Antibody variants against a DUF2922 domain-containing protein

The target is a DUF2922 domain-containing protein from Natranaerobiales, or possibly one domain of it: MVREYLQMIFKNANDGNFTLTIYDPREDITEEEVDGVMDEILASGVFVTPGGELKSKAAARIVTREVNTVVEY

The starting antibody Fv, numbered sequentially along each chain, is: VH: QITLKESGPTLVKPTQTLTLTCTFSGFSLSTSGVDGSWIRQPPGKALEWLASISPNGNKYNNPSLKSRLTVTKDTSKNQVVLTMTNMDPVDTATYYCARLLQFHLLSSAFDVWGQGTLVTVSS VL: DIQMTQSPSSLSTSVGDRVTITCRASQGISYSLAWYQQKPGKAPKLLIYAASKLQSGVASRFSGSGSGTDFTFTISSLQPEDVATYFCQQDLEIPYTFGQGTKLEIK

Modelled complex:
């Protein structure tokens, strides 16, 4: 089983991390698209965390996880 | 050009298992950014998402129906199959297959729907 | 689960009128919201995605706005063929959830 997801990582007002996860992102996503979406998220102010509102972009990552079952009982 | 067609029984007895097949035409289920999906609508009520399956075969089920739902796909036949166990009269609904298209990272929507099939659960 | 609440439940108005339907999410969903039209006996039809983006082939009299928890769907000038039930739907997280619908009729 292979899972792929996009992590969009922000800093909140207290410099803590907030991560928004998108499962099974399109294969053709671009840096420009991800950066633009992260800008829209910041501008909207709709996500409030225990450490306050989001203030800046920290990183965006594509994470691929593969699980191969050796034995199943 | 893209069409979705539900097939399967229209009458099911309580406790029986429902199996519905959706056949996609004009579009491949291997295409990135689209999921095959099942949604139902009881008469006069809101739509309820049941399950989706990604191009890579990742399955997503509505937690309210837990172990009752199985979604699978056959990419060679371009079909998505829903299995729902232990049917009850409250499961009487029109069952739709639909394509969930990822337009943007925070925006997916069901952009193409089948015509739906009414499944009645009755003795 | 994210609950979607529409207002009003039903609406009766005249051809040419502006129609406004609202949808509220029980928690913030950014712009992850779609609007659908469903005519009697038919499958839903996607009208608006990403809260405000018009789907290809959809008439320009339909529009959407909002972000976060409060969303608005507007028909700028009601046409006879717009008699239908309209639904919002959040697409931020599973389970994907729909509003209960707004039935639109012409006086």
């Amino acid at each position: 089983m292979v899972r792929e997801y996009l992590q969009m990582i922000f800093k909140n007002a207290n410099d803590g991390n907030f991560t928004l996860t998108i499962y099974d992102p399109r294969e053709d996503i671009t840096e420009e698209e991800v950066d633009g979406v992260m800008d829209e998220i910041l501008a909207s102010g709709v996500f409030v965390t225990p450490g306050g509102e989001l203030k800046s972009k920290a990183a965006a990552r594509i994470v691929t996880r593969e699980v191969n079952t050796v034995v199943e009982y | 050009q893209i069409t979705l067609k539900e097939s399967g029984p229209t009458l099911v007895k309580p406790t029986q298992t429902l199996t519905l097949t959706c056949t996609f035409s004009g579009f491949s289920l291997s295409t990135s950014g689209v999921d095959g999906s099942w949604i139902r609508q009881p008469p006069g009520k809101a739509l309820e998402w049941l399950a989706s399956i990604s191009p890579n075969g990742n399955k997503y089920n509505n937690p309210s129906l837990k172990s009752r739902l199985t979604v699978t796909k056959d990419t060679s036949k371009n079909q998505v199959v829903l299995t729902m166990t232990n049917m009850d009269p409250v499961d009487t609904a029109t069952y739709y297959c639909a394509r969930l298209l990822q337009f943007h990272l925070l925006s997916s929507a069901f952009d193409v729907w089948g015509q739906g099939t009414l499944v009645t659960v009755s003795s | 689960d994210i609950q979607m609440t529409q207002s009003p439940s039903s609406l009766s108005t005249s051809v040419g009128d502006r129609v406004t339907i609202t949808c509220r999410a029980s928690q913030g969903i950014s712009y992850s919201l779609a609007w659908y039209q469903q005519k009697p006996g038919k499958a839903p039809k996607l009208l608006i995605y990403a809260a405000s983006k018009l789907q290809s082939g959809v008439a320009s009299r339909f529009s959407g706005s909002g972000s976060g928890t409060d969303f608005t769907f507007t028909i700028s000038s009601l046409q006879p063929e717009d008699v239908a039930t309209y639904f919002c739907q959040q697409d931020l997280e599973i389970p994907y959830t729909f509003g209960q619908g707004t039935k639109l009729e012409i006086k």

All structures here are computed, and every verdict on binding is a prediction drawn from a modelled interface, not a measurement.

The first candidate carries heavy-chain L106Y, replacing a leucine that rests against V37 and I41 on a target helix. The change is predicted to destabilize the complex, so the starting sequence remains the working design. The tyrosine cannot be placed reliably, and a poor fit for its larger, more polar side chain is only a guess.

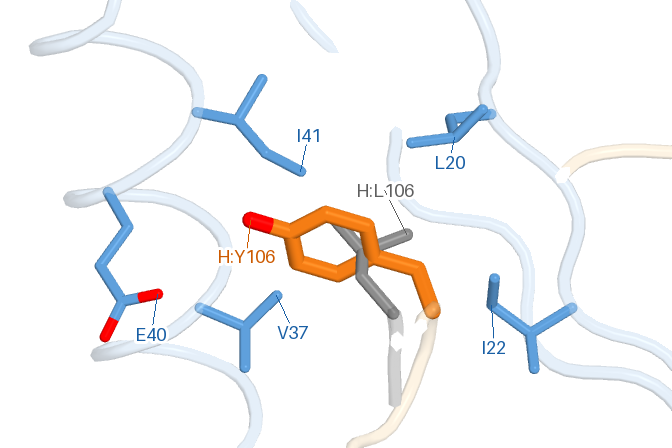
Heavy-chain L106Y is shown with the old side chain gray, the new one orange and target L20, I22, V37, E40 and I41 blue. Dashes in these pictures mark polar contacts in a single prediction; a bond that most other predictions lack is treated as absent in the text.

Heavy-chain L105V comes with light-chain Y31K. The leucine touches target L6, I29, V34 and V37, while the tyrosine hydrogen-bonds to target E40. The result is a predicted gain, and both changes are kept. V105 contacts target L6, M8, I29, E33 and V37, and its backbone hydrogen-bonds to E33. Heavy-chain L106 gains target M8 and I22, whereas K31 only grazes E40. The shorter valine may let its loop settle closer, though neither change is tested alone.

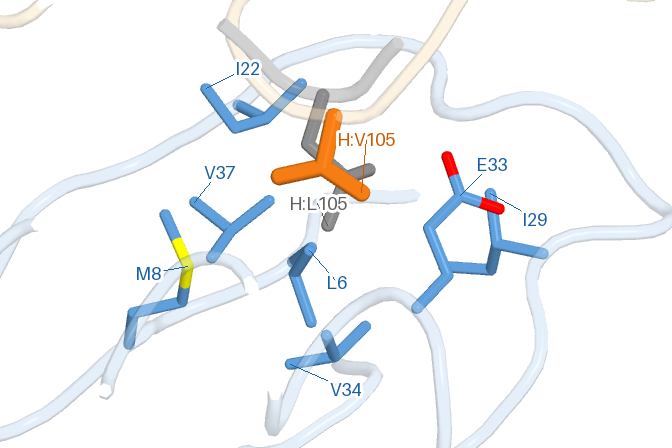
Heavy-chain L105V is shown among target L6, M8, I22, I29, E33, V34 and V37.

Light-chain S30F replaces a serine whose only partner is target F47. By the model, this candidate is far more likely to bind, and it becomes the working design. The ring lies against target E40, I41, S44, V46 and F47, and neighbouring light-chain K31 forms a salt bridge with E40. Phenylalanine probably covers a largely nonpolar patch, where helix meets loop, that serine leaves exposed.

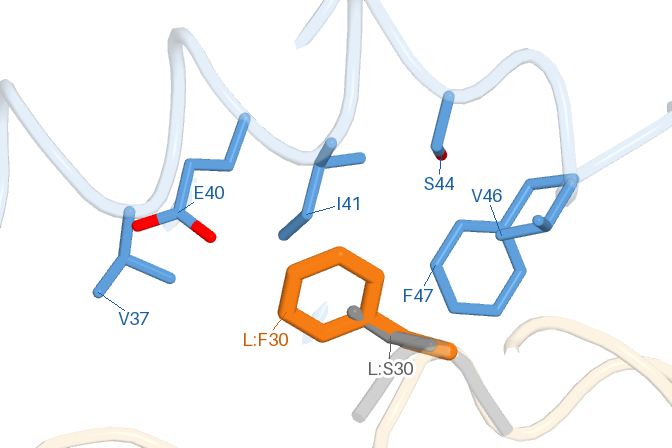
Light-chain S30F is shown beside target E40, I41, S44, V46 and F47.

Heavy-chain G33L/N56T alters a glycine that skims target R26 and an asparagine with no lasting target contact. A large predicted loss follows, and the pair is dropped. L33 leans on R26 and T56 brushes target D24, but heavy-chain S32 loses its hydrogen bond to the backbone of target E27. A side chain at position 33 may disturb that loop, although the threonine could also contribute.

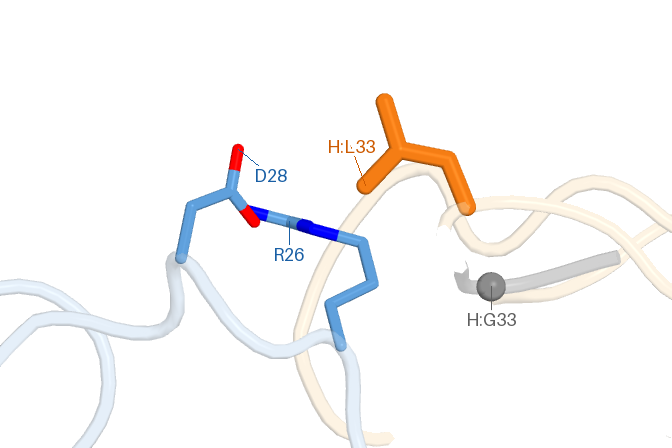
Heavy-chain G33L is shown near target R26 and D28.

The next candidate joins heavy-chain N58D to light-chain L92V. N58 touches target R3 and hydrogen-bonds to target D24, while L92 touches target F47. Together the changes are expected to hurt greatly, and neither is kept. V92 still meets F47, and D58 retains R3 while bonding to the backbone of target E4. Target D24, however, loses its hydrogen bonds from heavy-chain positions 58 and 60 and now lies near heavy-chain D35. Trading donors for negative charge around this aspartate is a plausible cause.

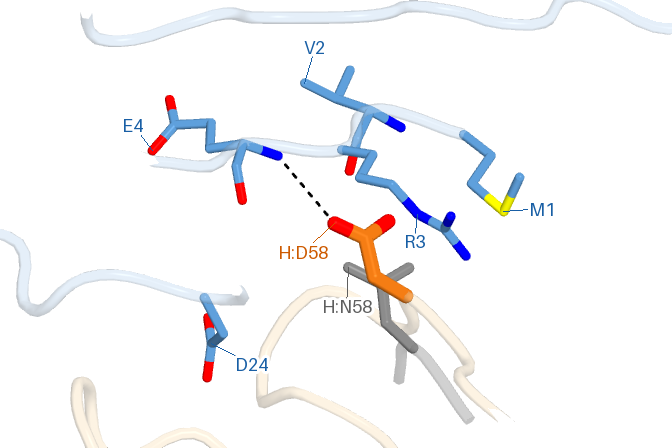
Heavy-chain N58D is shown with target V2, R3, E4 and D24.

Light-chain F30L exchanges the ring spanning target E40, I41, S44, V46 and F47 for a branched side chain. This is predicted to destabilize the complex strongly, so F30 stays. Leucine reaches only I41 and V46, and the salt bridge from light-chain K31 to E40 disappears. Hydrophobicity alone seems insufficient without the breadth of the ring.

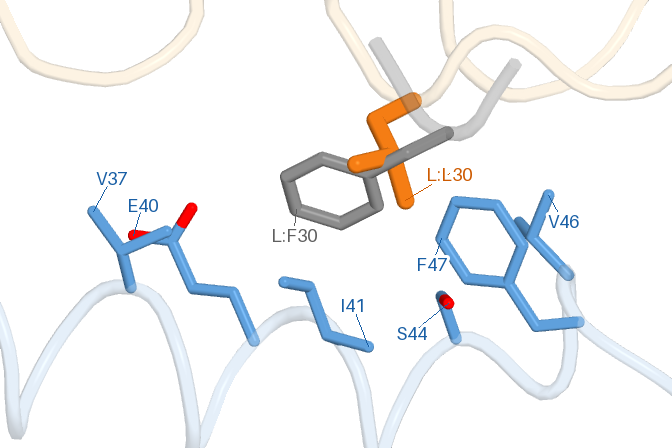
Light-chain F30L is shown against target E40, I41, S44, V46 and F47.

Heavy-chain S32N is paired with light-chain G28F. The serine touches target E27 and hydrogen-bonds to its backbone, and the glycine lies at the fringe of target V46 and F47. The model finds this candidate much less likely to bind, and it is set aside. Neither new residue has a dependable modelled position, so the contacts offer no explanation.

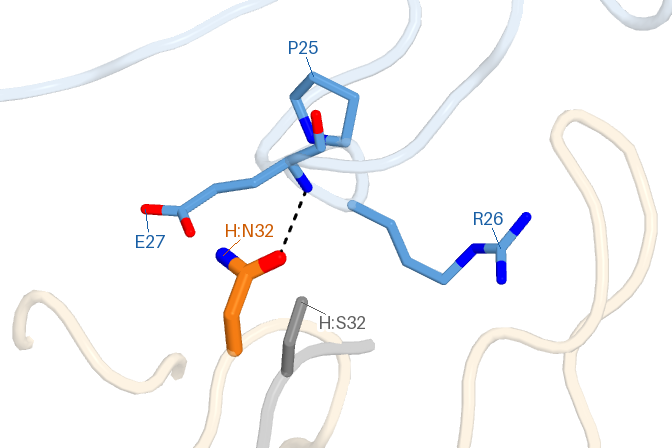
Heavy-chain S32N is shown beside target P25, R26 and E27.

Heavy-chain G33E puts an acid in place of the glycine that skims target R26. The outcome is a predicted loss, and glycine is retained. The glutamate presses against target E27, a like charge, and heavy-chain S32 loses both its packing and its hydrogen bond there. Repulsion probably contributes, but the same bond also vanishes in the G33L candidate, suggesting that bulk matters too.

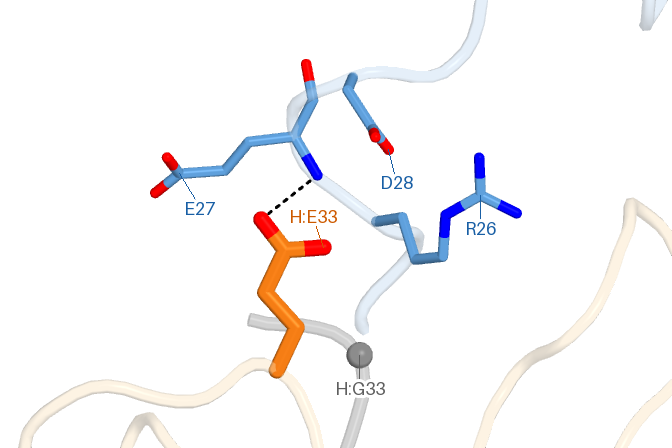
Heavy-chain G33E is shown near target R26, E27 and D28.

Heavy-chain S32Y/G33E changes that glycine together with the serine bonded to the backbone of target E27. The pair is expected to hurt and is not carried forward. Y32 lies against target E27 and D28 and hydrogen-bonds to D28, while the new glutamate scarcely reaches target R26. These contacts apparently do not make up for the original serine and glycine.

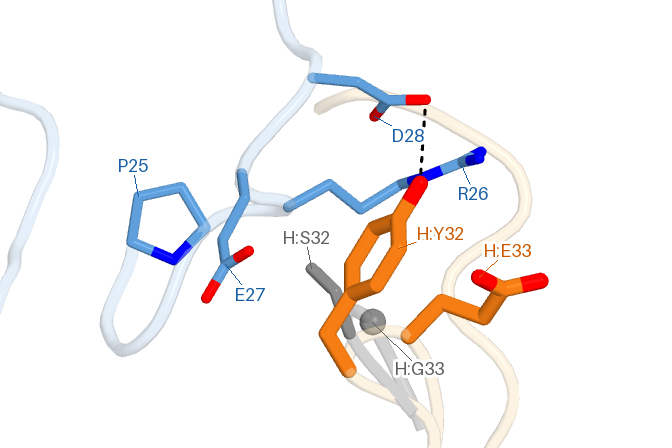
Heavy-chain S32Y/G33E is shown along target P25, R26, E27 and D28.

Heavy-chain Q102D replaces a glutamine that lies over target P25 and R26 and hydrogen-bonds to the backbone of target D24 and R26. Binding becomes less likely by the model, so Q102 remains. Aspartate still touches R26 but makes none of those bonds, and heavy-chain F103 loses its backbone hydrogen bond to R26. Glutamine's reach and donor amide seem more useful here than a charge opposite to the arginine's.

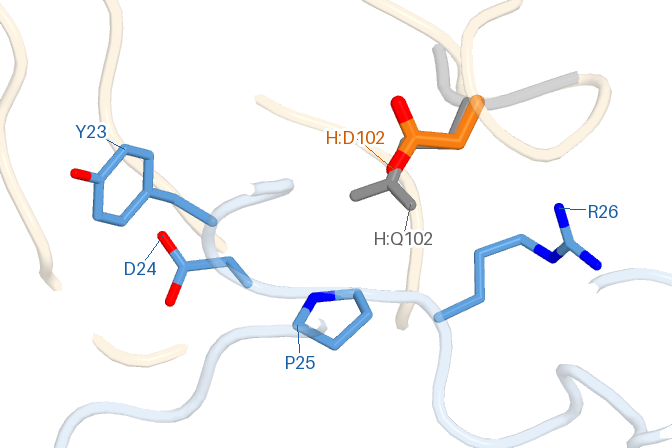
Heavy-chain Q102D is shown with target Y23, D24, P25 and R26.

Light-chain F30M substitutes a flexible side chain for the ring on target E40, I41, S44, V46 and F47. The predicted loss is large, and the working design is unchanged. Methionine keeps all of those partners except E40, which also loses its salt bridge to light-chain K31. As with leucine, a flat, rigid ring probably fills the site better.

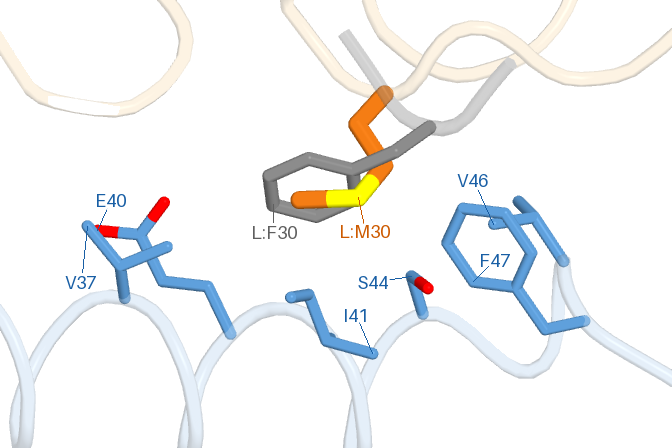
Light-chain F30M is shown beside target E40, I41, S44, V46 and F47.

In heavy-chain S54D/Y60N, both original residues touch target D24. The tyrosine also hydrogen-bonds to it and contacts target R3 and Y23. The combination is predicted to destabilize the complex and is discarded. N60 makes only a hydrogen bond to R3, and D54 sets a negative charge against D24. Repulsion, lost tyrosine contacts or both could be responsible.

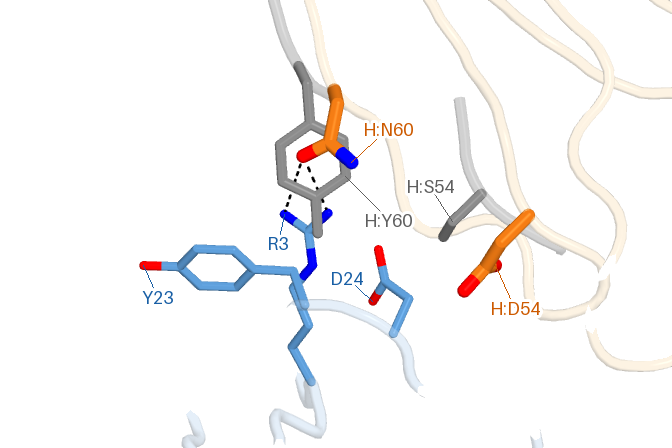
Heavy-chain S54D/Y60N is shown with target R3, Y23 and D24.

Heavy-chain N58D with light-chain F30I changes both the asparagine bonded to target D24 and the ring covering the patch around target I41 and F47. This candidate is far less likely to bind, by the model, and is not adopted. Its modelled arrangement is too uncertain to interpret, though the outcome agrees with earlier replacements of N58 and F30.

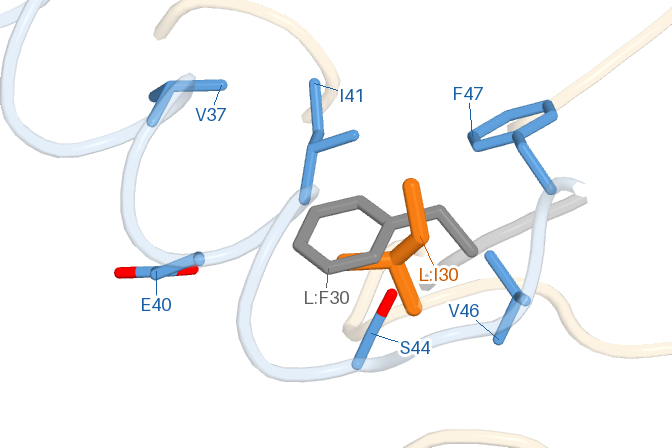
Light-chain F30I is shown near target E40, I41, S44, V46 and F47.

Heavy-chain N58D next accompanies light-chain F30P, replacing the same partners of target D24 and the nonpolar patch. A large loss is predicted, and both original residues stay. D58 touches target R3 but sits close to the like charge of D24. Proline reaches only target V46 and F47, and the light-chain K31 salt bridge is absent. Repulsion and reduced coverage are both plausible, but their shares cannot be separated.

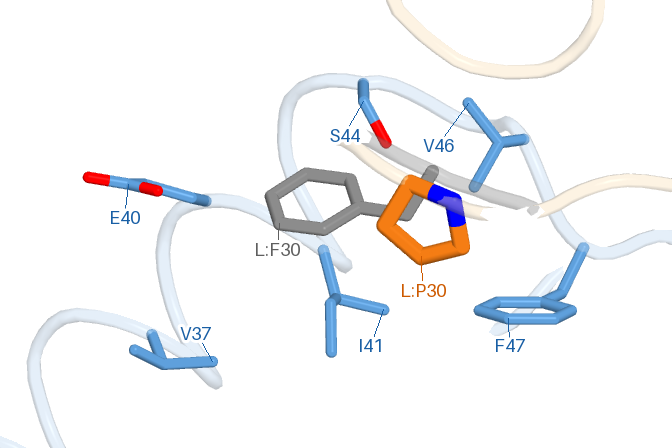
Light-chain F30P is shown against target E40, I41, S44, V46 and F47.

Heavy-chain P55Y/Y60D replaces a proline with no persistent target contact and the tyrosine that meets target R3, Y23 and D24. The pair is predicted to stabilize the complex and enters the working design. Y55 rests on target D24 and E27 and hydrogen-bonds to the backbone of target P25. D60 forms a salt bridge with R3, and heavy-chain S54 gains a hydrogen bond to D24. Together these probably outweigh the contacts of the old tyrosine, though neither change can be credited alone.

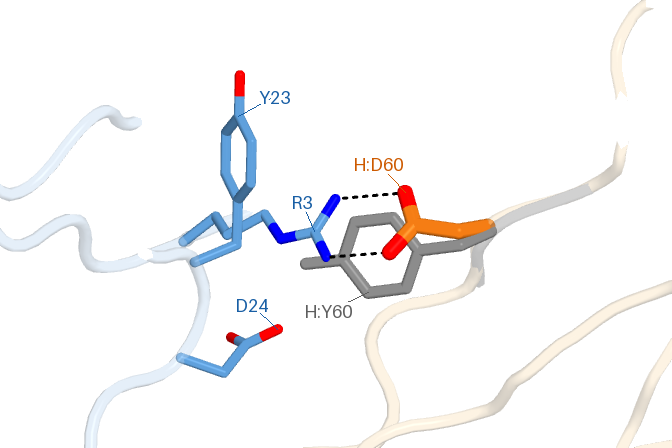
Heavy-chain Y60D is shown with target R3, Y23 and D24.

Light-chain G28S adds a small polar side chain where glycine only brushes target V46 and F47. It is expected to help and is kept. The serine hydrogen-bonds to the backbone of V46 and touches F47. Securing this loop apparently compensates for the loss of the salt bridge between light-chain K31 and target E40.

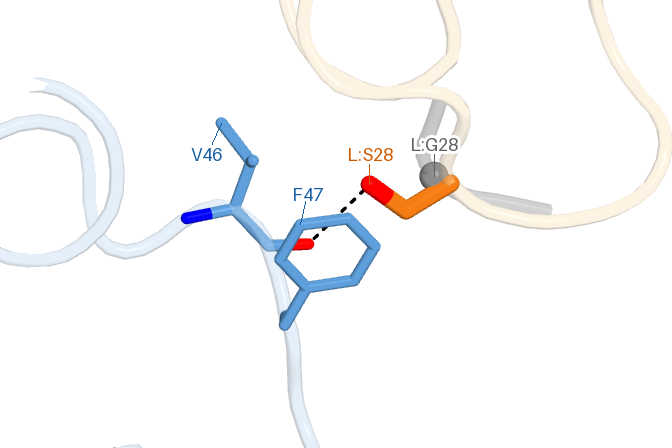
Light-chain G28S is shown beside target V46 and F47.

The best design overall carries heavy-chain P55Y/Y60D/L105V and light-chain G28S/S30F/Y31K. It shows a large predicted gain over the start, and its interface is modelled with confidence.

Its sequence is: VH: QITLKESGPTLVKPTQTLTLTCTFSGFSLSTSGVDGSWIRQPPGKALEWLASISYNGNKDNNPSLKSRLTVTKDTSKNQVVLTMTNMDPVDTATYYCARLLQFHVLSSAFDVWGQGTLVTVSS VL: DIQMTQSPSSLSTSVGDRVTITCRASQSIFKSLAWYQQKPGKAPKLLIYAASKLQSGVASRFSGSGSGTDFTFTISSLQPEDVATYFCQQDLEIPYTFGQGTKLEIK

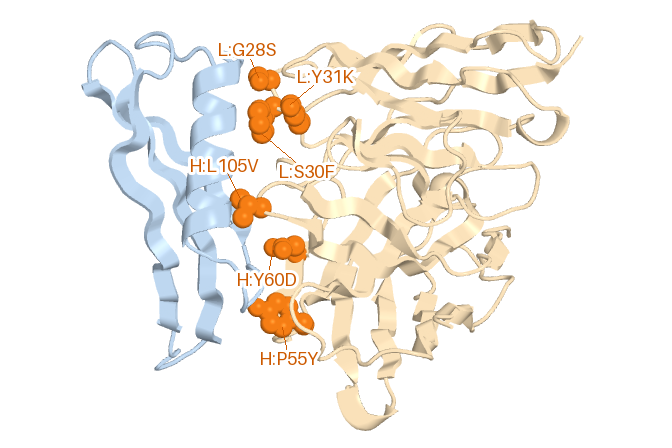
The final complex is shown with the target pale blue, the binder pale orange and side chains that differ from the start as orange spheres.

The predictions most clearly favor phenylalanine at light-chain position 30, spread over target E40, I41, S44, V46 and F47. Serine, leucine and methionine are all predicted to do far worse. Nearby, a serine at light-chain position 28 can bond to the target backbone, while the salt bridge from light-chain K31 appears dispensable. Aliphatic residues suit heavy-chain positions 105 and 106, where valine and leucine meet target M8 and I22, and tyrosine at 106 is disfavored.

Along the target loop from D24 to E27, the predictions favor neutral hydrogen-bonding side chains, namely heavy-chain S32, S54, Y55, N58 and Q102, with glycine left at position 33. Acids are best avoided at heavy-chain positions 33 and 102, and probably at 54 and 58, where they appear only alongside other changes. Heavy-chain D60, introduced with Y55, is the exception: it also lies near target D24, but has a salt bridge to target R3 that may offset the repulsion.